Engineer: The target is an acetyltransferase (GNAT) domain-containing protein from Gammaproteobacteria.

Target sequence: MEFQQYTSEHRTKCVEVFDSNIGKYFDLSEREEFIAFLDSLNESGDYYVYVKDNRVLACGGIGVNSTVASLDWGVVHRDLHGQGLGTNLTDFRLVRLKANSAIDVVKIETSQHTEGFYKKRGFMTTKVVKNGFGEGIDCVSMEYRVAL

Starting minibinder: DSLFERDFEFLARNLDSFSIRDLLREFRRFVIRNFGRRLYELFIRRFDRRRVTEREQYNYVKRLLREVRSSEFRDDPRGQRRYLRRKLLRRYFQ

Predicted structure:
């Protein structure tokens, strides 16, 4: 499985992947934020896509600030959940972050529906805001300690 | 770009002089003037989702502005503007 760098040609296809997750995993109010985020990216992008048969199946990015990194806007097409794409996307991003010796911690915000997925990968919950992303979608903050 | 440079320099020069309320007010004005009201509203939603206090918002804003000033773009106002826009739109609150 190979991820490639996001470019503006992927914009509409990434929004389709995001839209497939509205309701359970993302609130509709986050759609505008995601689109604005994509439009803020440039060619040096820390955002990646998995393309198969001219479709985007998964996308997600990383962020780095000093010793703290993040996983940004990771989304797998709703119809393809449970097929290992989420694992592959997360592992791809973590491998890249672990190669950076300056990174001490990786932080994420996710829903209560995906919290267990990240726990199995070594993330620990640090804060929960009930309905933080919208009615029925909690904002779950989690951390992964790199090294040691 | 000259507007961004002047506004950013004002904030950066006075960063340690602002009260919590004054910094947050000036930061709101700065973002709206240089990036638009829509971008500010998307950004502020991140604080609301996390129920962050004004002190936590203040600390985040100070850290962000110091980061931009000391970054690889410290003498590049266009680079500073692009970098800041990207940070304002990240989902993760750092």
């Amino acid at each position: 499985m190979e991820f490639q760098q996001y470019t503006s040609e992927h914009r509409t296809k990434c929004v389709e992947v995001f839209d497939s997750n509205i309701g359970k995993y993302f609130d509709l109010s986050e759609r505008e934020e995601f689109i604005a985020f994509l439009d803020s990216l440039n060619e040096s992008g820390d955002y990646y896509v998995y393309v198969k048969d001219n479709r985007v199946l998964a996308c997600g990015g990383i962020g780095v600030n000093s010793t703290v990194a993040s996983l940004d806007w990771g989304v797998v097409h709703r119809d393809l959940h449970g097929q290992g794409l989420g694992t592959n996307l997360t592992d791809f991003r973590l491998v890249r972050l672990k190669a950076n010796s300056a990174i001490d911690v990786v932080k994420i915000e996710t829903s209560q529906h995906t919290e267990g997925f990240y726990k199995k990968r070594g993330f620990m919950t640090t804060k929960v805001v009930k309905n933080g992303f919208g009615e029925g979608i909690d904002c779950v903050s989690m951390e992964y300690r790199v090294a040691l | 770009d000259s507007l961004f440079e002047r506004d950013f320099e004002f904030l950066a020069r006075n960063l340690d002089s602002f009260s919590i309320r004054d910094l947050l007010r000036e930061f709101r004005r700065f973002v709206i003037r240089n990036f638009g009201r829509r971008l500010y509203e998307l950004f502020i939603r991140r604080f609301d989702r996390r129920r962050v206090t004004e002190r936590e918002q203040y600390n985040y804003v100070k850290r962000l502005l110091r980061e931009v000033r000391s970054s690889e773009f410290r003498d590049d106002p266009r680079g500073q503007r692009r970098y800041l826009r990207r940070k304002l739109l990240r989902r993760y609150f750092q």

Analyst: All structures and binding outcomes here are predictions from modelled complexes, not measurements.

Engineer: What verdict would you give changing the binder's arginine 45 to lysine and glutamine 94 to phenylalanine?

Analyst: Favourable; predicted binding goes up. The starting design has no reliable placement on the target, but this mutant does. Lys45 hydrogen-bonds to the backbone of target Ser29, and Phe94 grazes target Val68 and Lys107. Either substitution could be responsible. Both enter the template, the best design so far, on which each new mutant is built.

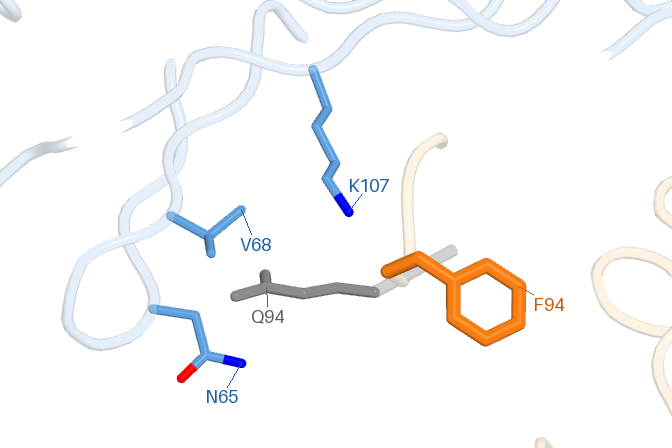
Glutamine 94 to phenylalanine near target Val68 and Lys107, with the old side chain gray, the new one orange and target residues blue. Here and below, any dashes link polar atoms that lie close in one sampled model; only those that persist from model to model count as bonds in the text.

Engineer: Would arginine 51 to phenylalanine with leucine 89 to valine hurt the binder's grip?

Analyst: Yes, it is predicted to weaken binding. In the template, Arg51 rests against target Val129, and Leu89 against target Ala36 and Phe37. The mutant has no dependable pose. Valine may be too short for that hydrophobic patch, though losing Arg51 could also matter. The template stands.

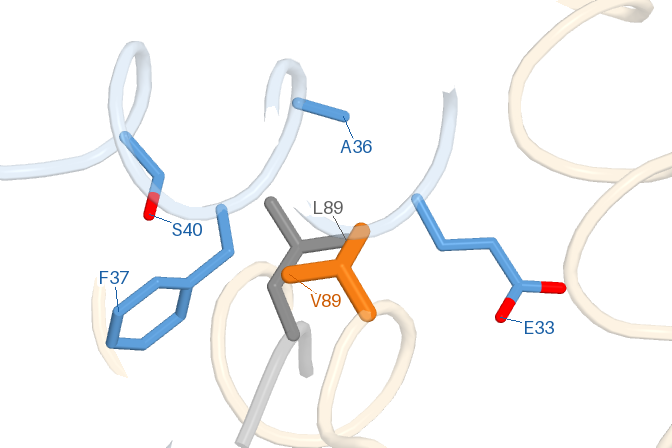
Leucine 89 to valine beside target Glu33, Ala36, Phe37 and Ser40.

Engineer: Characterise the binding outcome of leucine 89 to phenylalanine alone.

Analyst: Improved binding is predicted. Phe89 keeps leucine's contacts with target Ala36 and Phe37 and its backbone hydrogen bond to target Trp73, and also reaches target Glu33. The larger ring probably covers this helix face better. Nearby, binder Arg46 takes over from Arg49 in a salt bridge with that glutamate. Phe89 is kept.

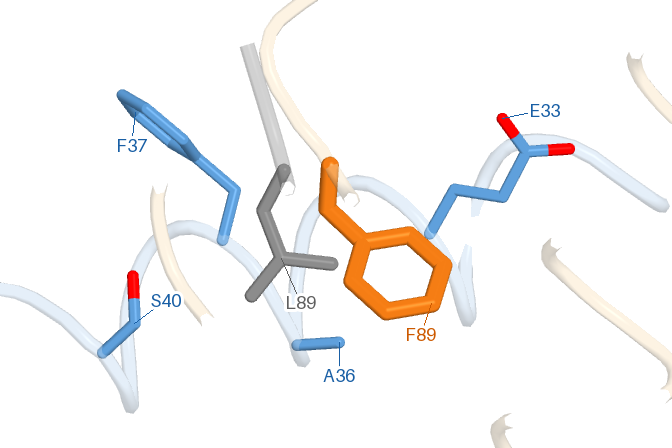
Leucine 89 to phenylalanine beside target Glu33, Ala36, Phe37 and Ser40.

Engineer: If we introduced glutamate 67 to alanine and tyrosine 92 to leucine, should we expect improvement?

Analyst: No, expect a large decline, with no trustworthy pose. The template's Glu67 lies against target Asn65, and its Tyr92 spans target Ser70, Lys107, Ile108 and Glu109. Smaller side chains may leave these strands poorly covered. Neither is adopted.

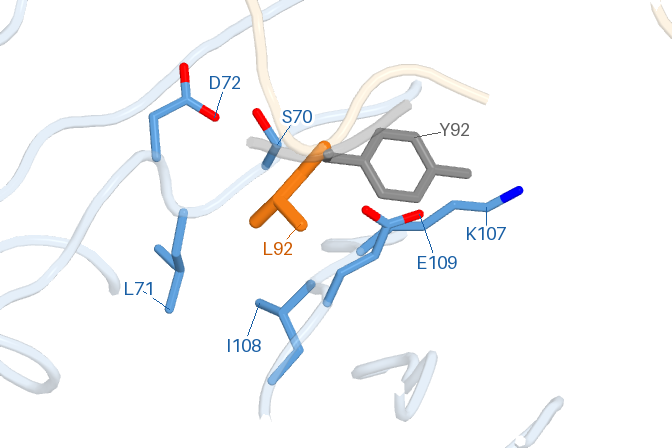
Tyrosine 92 to leucine near target Ser70, Lys107, Ile108 and Glu109.

Engineer: What is your verdict on arginine 90 to glutamine?

Analyst: Favourable; computed binding goes up. Arg90 has a salt bridge with target Asp72 and a hydrogen bond to target Ser70, whereas Gln90 only brushes those residues and target Phe37 and Trp73. The contacts don't explain the gain, but Gln90 joins the template.

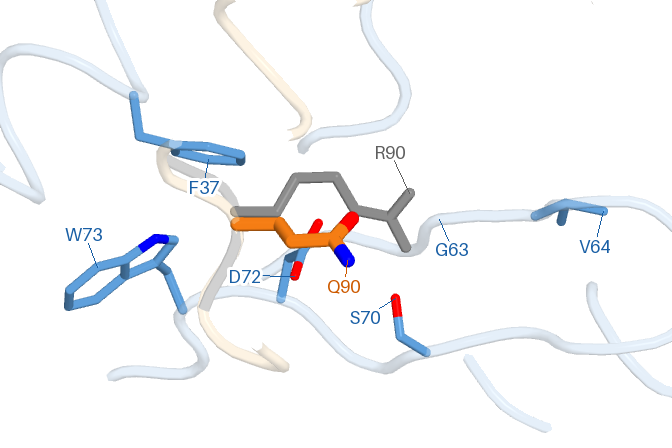
Arginine 90 to glutamine among target Phe37, Ser70, Asp72 and Trp73.

Engineer: Would arginine 38 to leucine, leucine 42 to aspartate and phenylalanine 93 to isoleucine hurt the grip?

Analyst: Yes, predicted binding weakens greatly, and the placement becomes uncertain. Arg38 forms a salt bridge with target Glu32, which Leu42 also touches, while Phe93 bonds through its backbone to target Glu109. Removing a positive charge and adding a negative one near target Glu32 plausibly causes repulsion, though no substitution is isolated. The template stays.

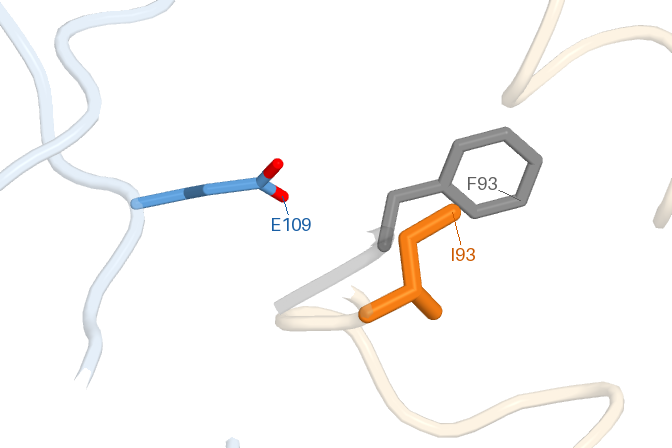
Phenylalanine 93 to isoleucine beside target Glu109.

Engineer: Characterise the outcome of arginine 38 to lysine, arginine 49 to glutamate and arginine 91 to serine.

Analyst: Severely impaired binding is predicted, without a settled pose. Beyond Arg38's salt bridge, the template has Arg49 pairing with target Asp27 and hydrogen-bonding to target Ser29 and Phe133. Its Arg91 pairs with target Glu30 amid target Phe26, Trp73 and Phe133. Arginine's flat, positive tip suits such acidic, aromatic surroundings, and glutamate and serine probably cannot stand in. All three arginines remain.

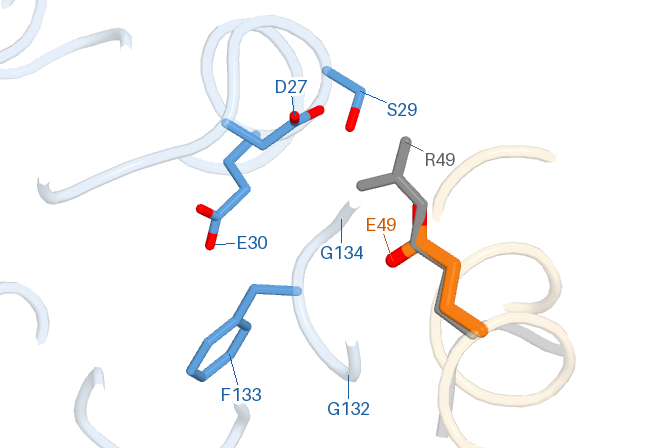
Arginine 49 to glutamate, laid onto the template's pose, near target Asp27, Ser29 and Phe133.

Engineer: With arginine 38 to threonine and arginine 91 to glutamate, should we expect improvement?

Analyst: No, expect a steep decline, so the template is unchanged. No convincing pose emerges. Threonine cannot form the salt bridge with target Glu32, and Glu91 would bring a like charge toward target Glu30. Either could account for the loss.

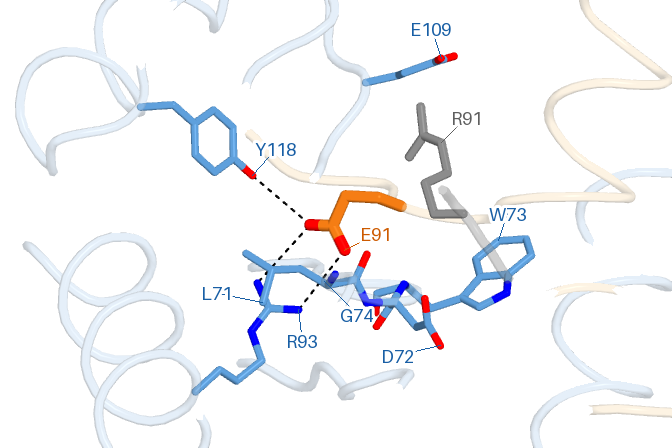
Arginine 91 to glutamate with target Asp72, Trp73 and Glu109.

Engineer: What verdict would you give arginine 86 to serine with phenylalanine 93 to histidine?

Analyst: Unfavourable; modelled binding drops sharply. Ser86 gives up arginine's contacts with target Phe37 and Leu41 and its hydrogen bond to the backbone of target Ile62. His93 still bonds to target Glu109 and adds contact with target Lys107 and Ser141, but binder Arg46 loses target Glu33. The losses seem to outweigh the additions, and neither substitution is kept.

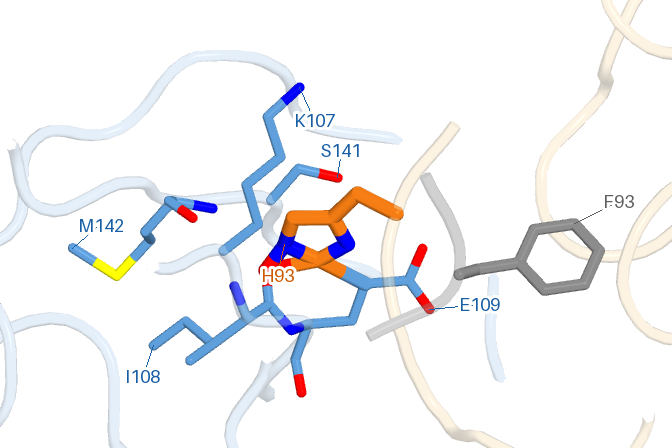
Phenylalanine 93 to histidine, with the old binder laid onto the new pose, near target Lys107, Glu109 and Ser141.

Engineer: Would arginine 49 to tyrosine with arginine 91 to glutamate loosen the grip?

Analyst: Yes, much weaker binding is predicted, with no reliable placement. Neither new residue can replace the arginines' salt bridges to target Asp27 and Glu30. This acidic stretch appears to need positive partners, so the template holds.

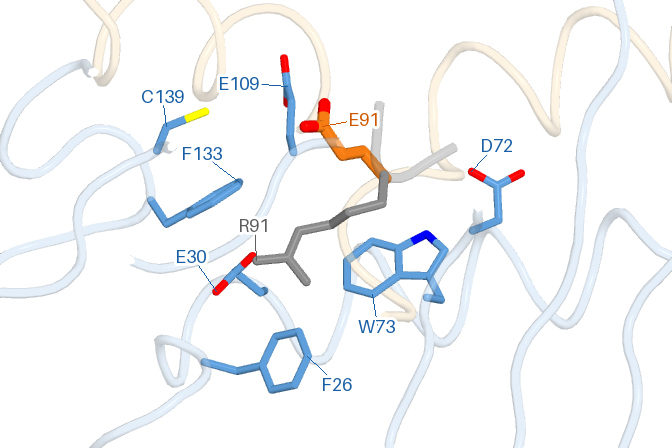
Arginine 91 to glutamate, laid onto the template's pose, among target Phe26, Glu30, Trp73 and Phe133.

Engineer: Characterise the outcome of arginine 82 to lysine with arginine 85 to glutamine.

Analyst: Improved binding is predicted. Lys82 trades contact with target Asn42 for light touches on target Asp39, Ser40 and Leu41. Gln85 stays against that serine and adds a hydrogen bond to the backbone of target Ala36. The shorter amide may fit this helix better, though the credit can't be divided. Both are carried forward.

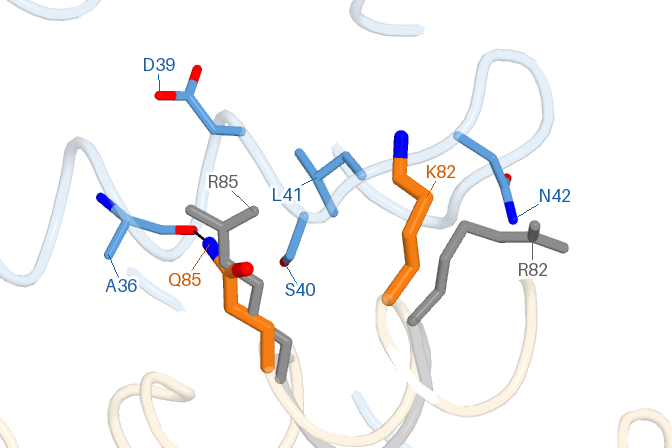
Arginine 85 to glutamine and arginine 82 to lysine along target Ala36, Asp39, Ser40, Leu41 and Asn42.

Engineer: If we introduced arginine 50 to histidine and phenylalanine 93 to arginine, should the binder improve?

Analyst: No, expect a large decline and an uncertain pose. Arg50 forms a salt bridge with target Glu109 and leans on target Phe133, while Phe93 only skims that glutamate. Histidine, shorter and mostly neutral, probably cannot keep the bridge, although Arg93 may also be disruptive. The template stands.

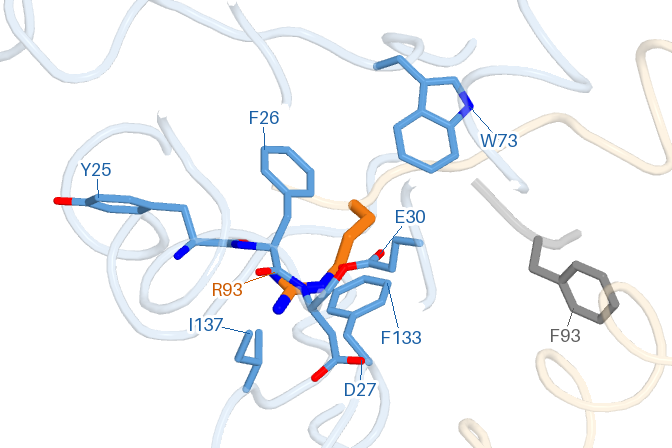
Phenylalanine 93 to arginine, laid onto the template's pose, with target Phe26, Glu30, Trp73 and Phe133.

Engineer: What is your verdict on arginine 49 to lysine, tyrosine 92 to arginine and phenylalanine 93 to glycine?

Analyst: Neutral; predicted binding is about flat. Lys49 retains only the hydrogen bond to target Ser29. Arg92 covers target Ser70 and Lys107 but not Ile108 or Glu109, and Gly93 bonds to target Glu109 through its backbone. New contacts from binder Leu42 and Arg50 may offset the losses. The template does not change.

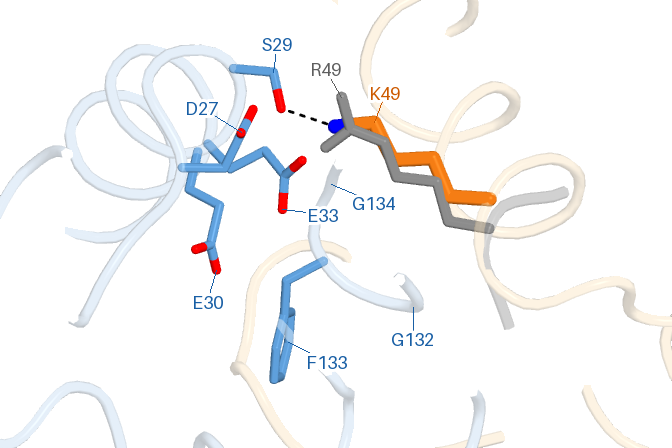
Arginine 49 to lysine near target Asp27, Ser29, Glu33 and Phe133.

Engineer: Would leucine 39 to alanine, lysine 82 to arginine and phenylalanine 89 to leucine hurt the grip?

Analyst: Yes, computed binding weakens greatly. Ala39 loses a faint contact with target Ala36, and Arg82 just reaches target Asn42. Leu89 loses target Glu33 and the backbone bond to target Trp73. That fits the earlier preference for phenylalanine, though all three may contribute. None is retained.

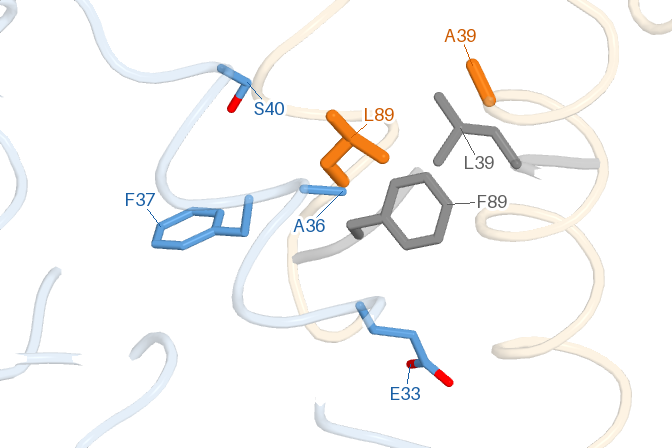
Phenylalanine 89 to leucine and leucine 39 to alanine beside target Glu33, Ala36 and Phe37.

Engineer: Characterise the outcome of arginine 49 to lysine, glycine 79 to leucine and tyrosine 92 to arginine.

Analyst: Improved binding is predicted, and all three enter the template. Lys49 keeps the hydrogen bonds to target Ser29 and Phe133, and its salt bridge moves from target Asp27 to Glu33. Arg92 covers the same residues as tyrosine. Leu79 grazes target Asn42, where glycine has no lasting contact.

The neutral mutant also has Lys49 and Arg92, so the difference points to adding Leu79, keeping Phe93, or both. Leucine may steady its helix better than glycine.

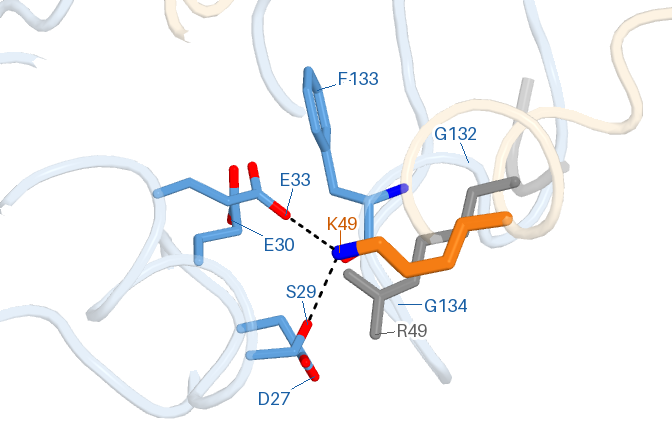
Arginine 49 to lysine among target Asp27, Ser29, Glu33 and Phe133.

Engineer: With arginine 50 to glutamine and arginine 92 to glutamate, should we expect improvement?

Analyst: No, expect a decline. Gln50 touches target Gly132 and Cys139 but lacks the salt bridge to target Glu109. Glu92 keeps only glancing contact with target Lys107 and Glu109. Both substitutions remove positive charge around that glutamate, a likely cause. The template stays.

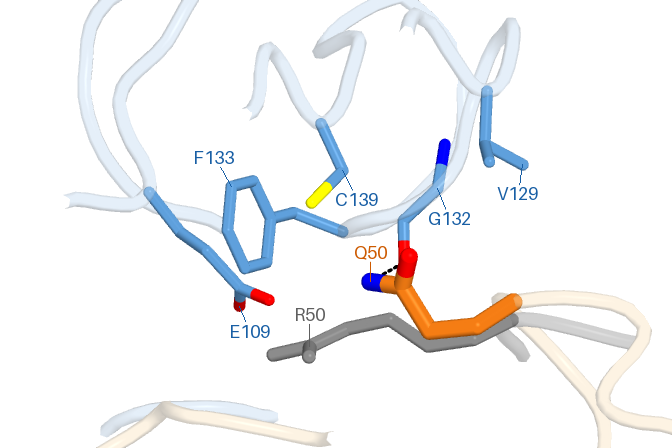
Arginine 50 to glutamine near target Glu109, Gly132, Phe133 and Cys139.

Engineer: What verdict would you give alanine 12 to methionine with glutamine 80 to leucine?

Analyst: Neutral; modelled binding is essentially flat. Neither position holds a contact with the target before or after. Binder Arg91 loses its backbone bond to target Asp72 at no evident cost. Neither substitution is adopted.

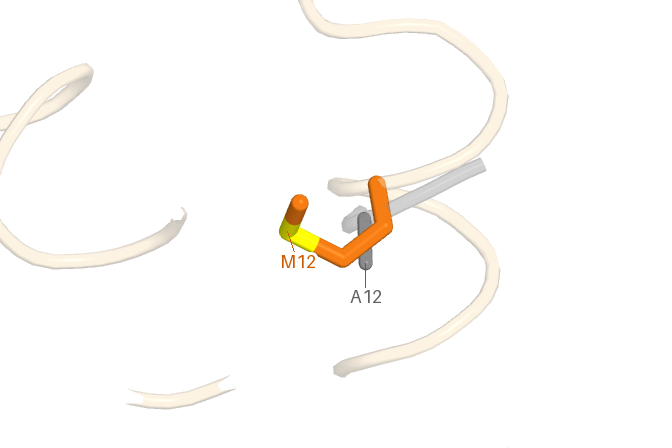
Alanine 12 to methionine, with no target residue close enough to draw.

Engineer: Would valine 61 to isoleucine hurt the grip?

Analyst: No, binding is expected to hold steady. Neither side chain engages the target, and the loss of binder Arg91's bond to the backbone of target Tyr25 seems to matter little. The template keeps Val61.

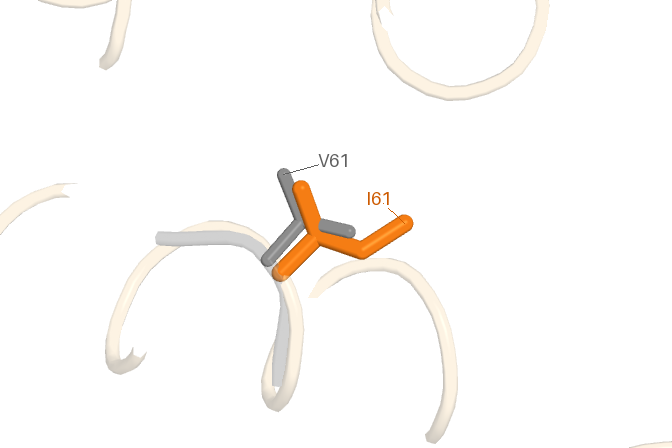
Valine 61 to isoleucine, with no target residue close enough to draw.

Engineer: Which design comes out best overall?

Analyst: The current template, predicted to bind far better than the start. It carries Lys45, Lys49, Leu79, Lys82, Gln85, Phe89, Gln90, Arg92 and Phe94.

Final sequence: DSLFERDFEFLARNLDSFSIRDLLREFRRFVIRNFGRRLYELFIKRFDKRRVTEREQYNYVKRLLREVRSSEFRDDPRLQRKYLQRKLFQRRFF

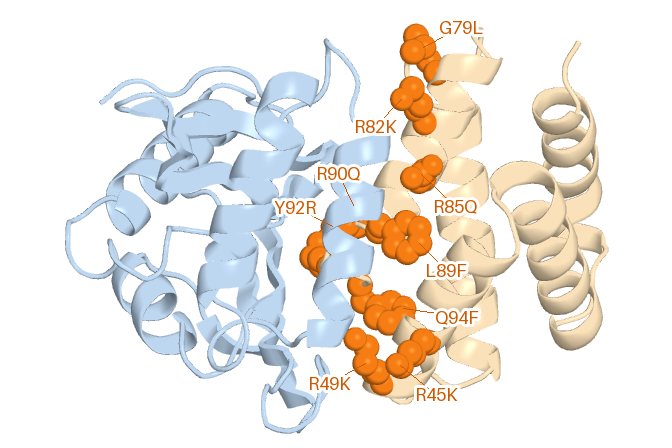
The final complex, with the target pale blue, the binder pale orange and side chains that differ from the start as orange spheres.

Engineer: What does this target want from a binder?

Analyst: The predictions favour long, positive side chains facing its acidic residues: binder Arg38 at target Glu32, Arg46 and Lys49 at target Glu33, Arg50 at target Glu109, and Arg91 at target Glu30 and the aromatic rings nearby.

They also favour phenylalanine at binder position 89 against target Ala36 and Phe37, flanked by Gln85 and Arg86, with glutamine over arginine at 90. Position 92 suits tyrosine or arginine, large enough to lie across the target's strands, while 93 and 94 hold target Glu109 through their backbones.

They argue against acidic residues at binder positions 42, 49, 91 and 92, against removing those positive charges, and against shrinking 86 or 89. Only the preferences at 89 and 90 rest on single substitutions; the rest are inferred from combined changes and modelled contacts.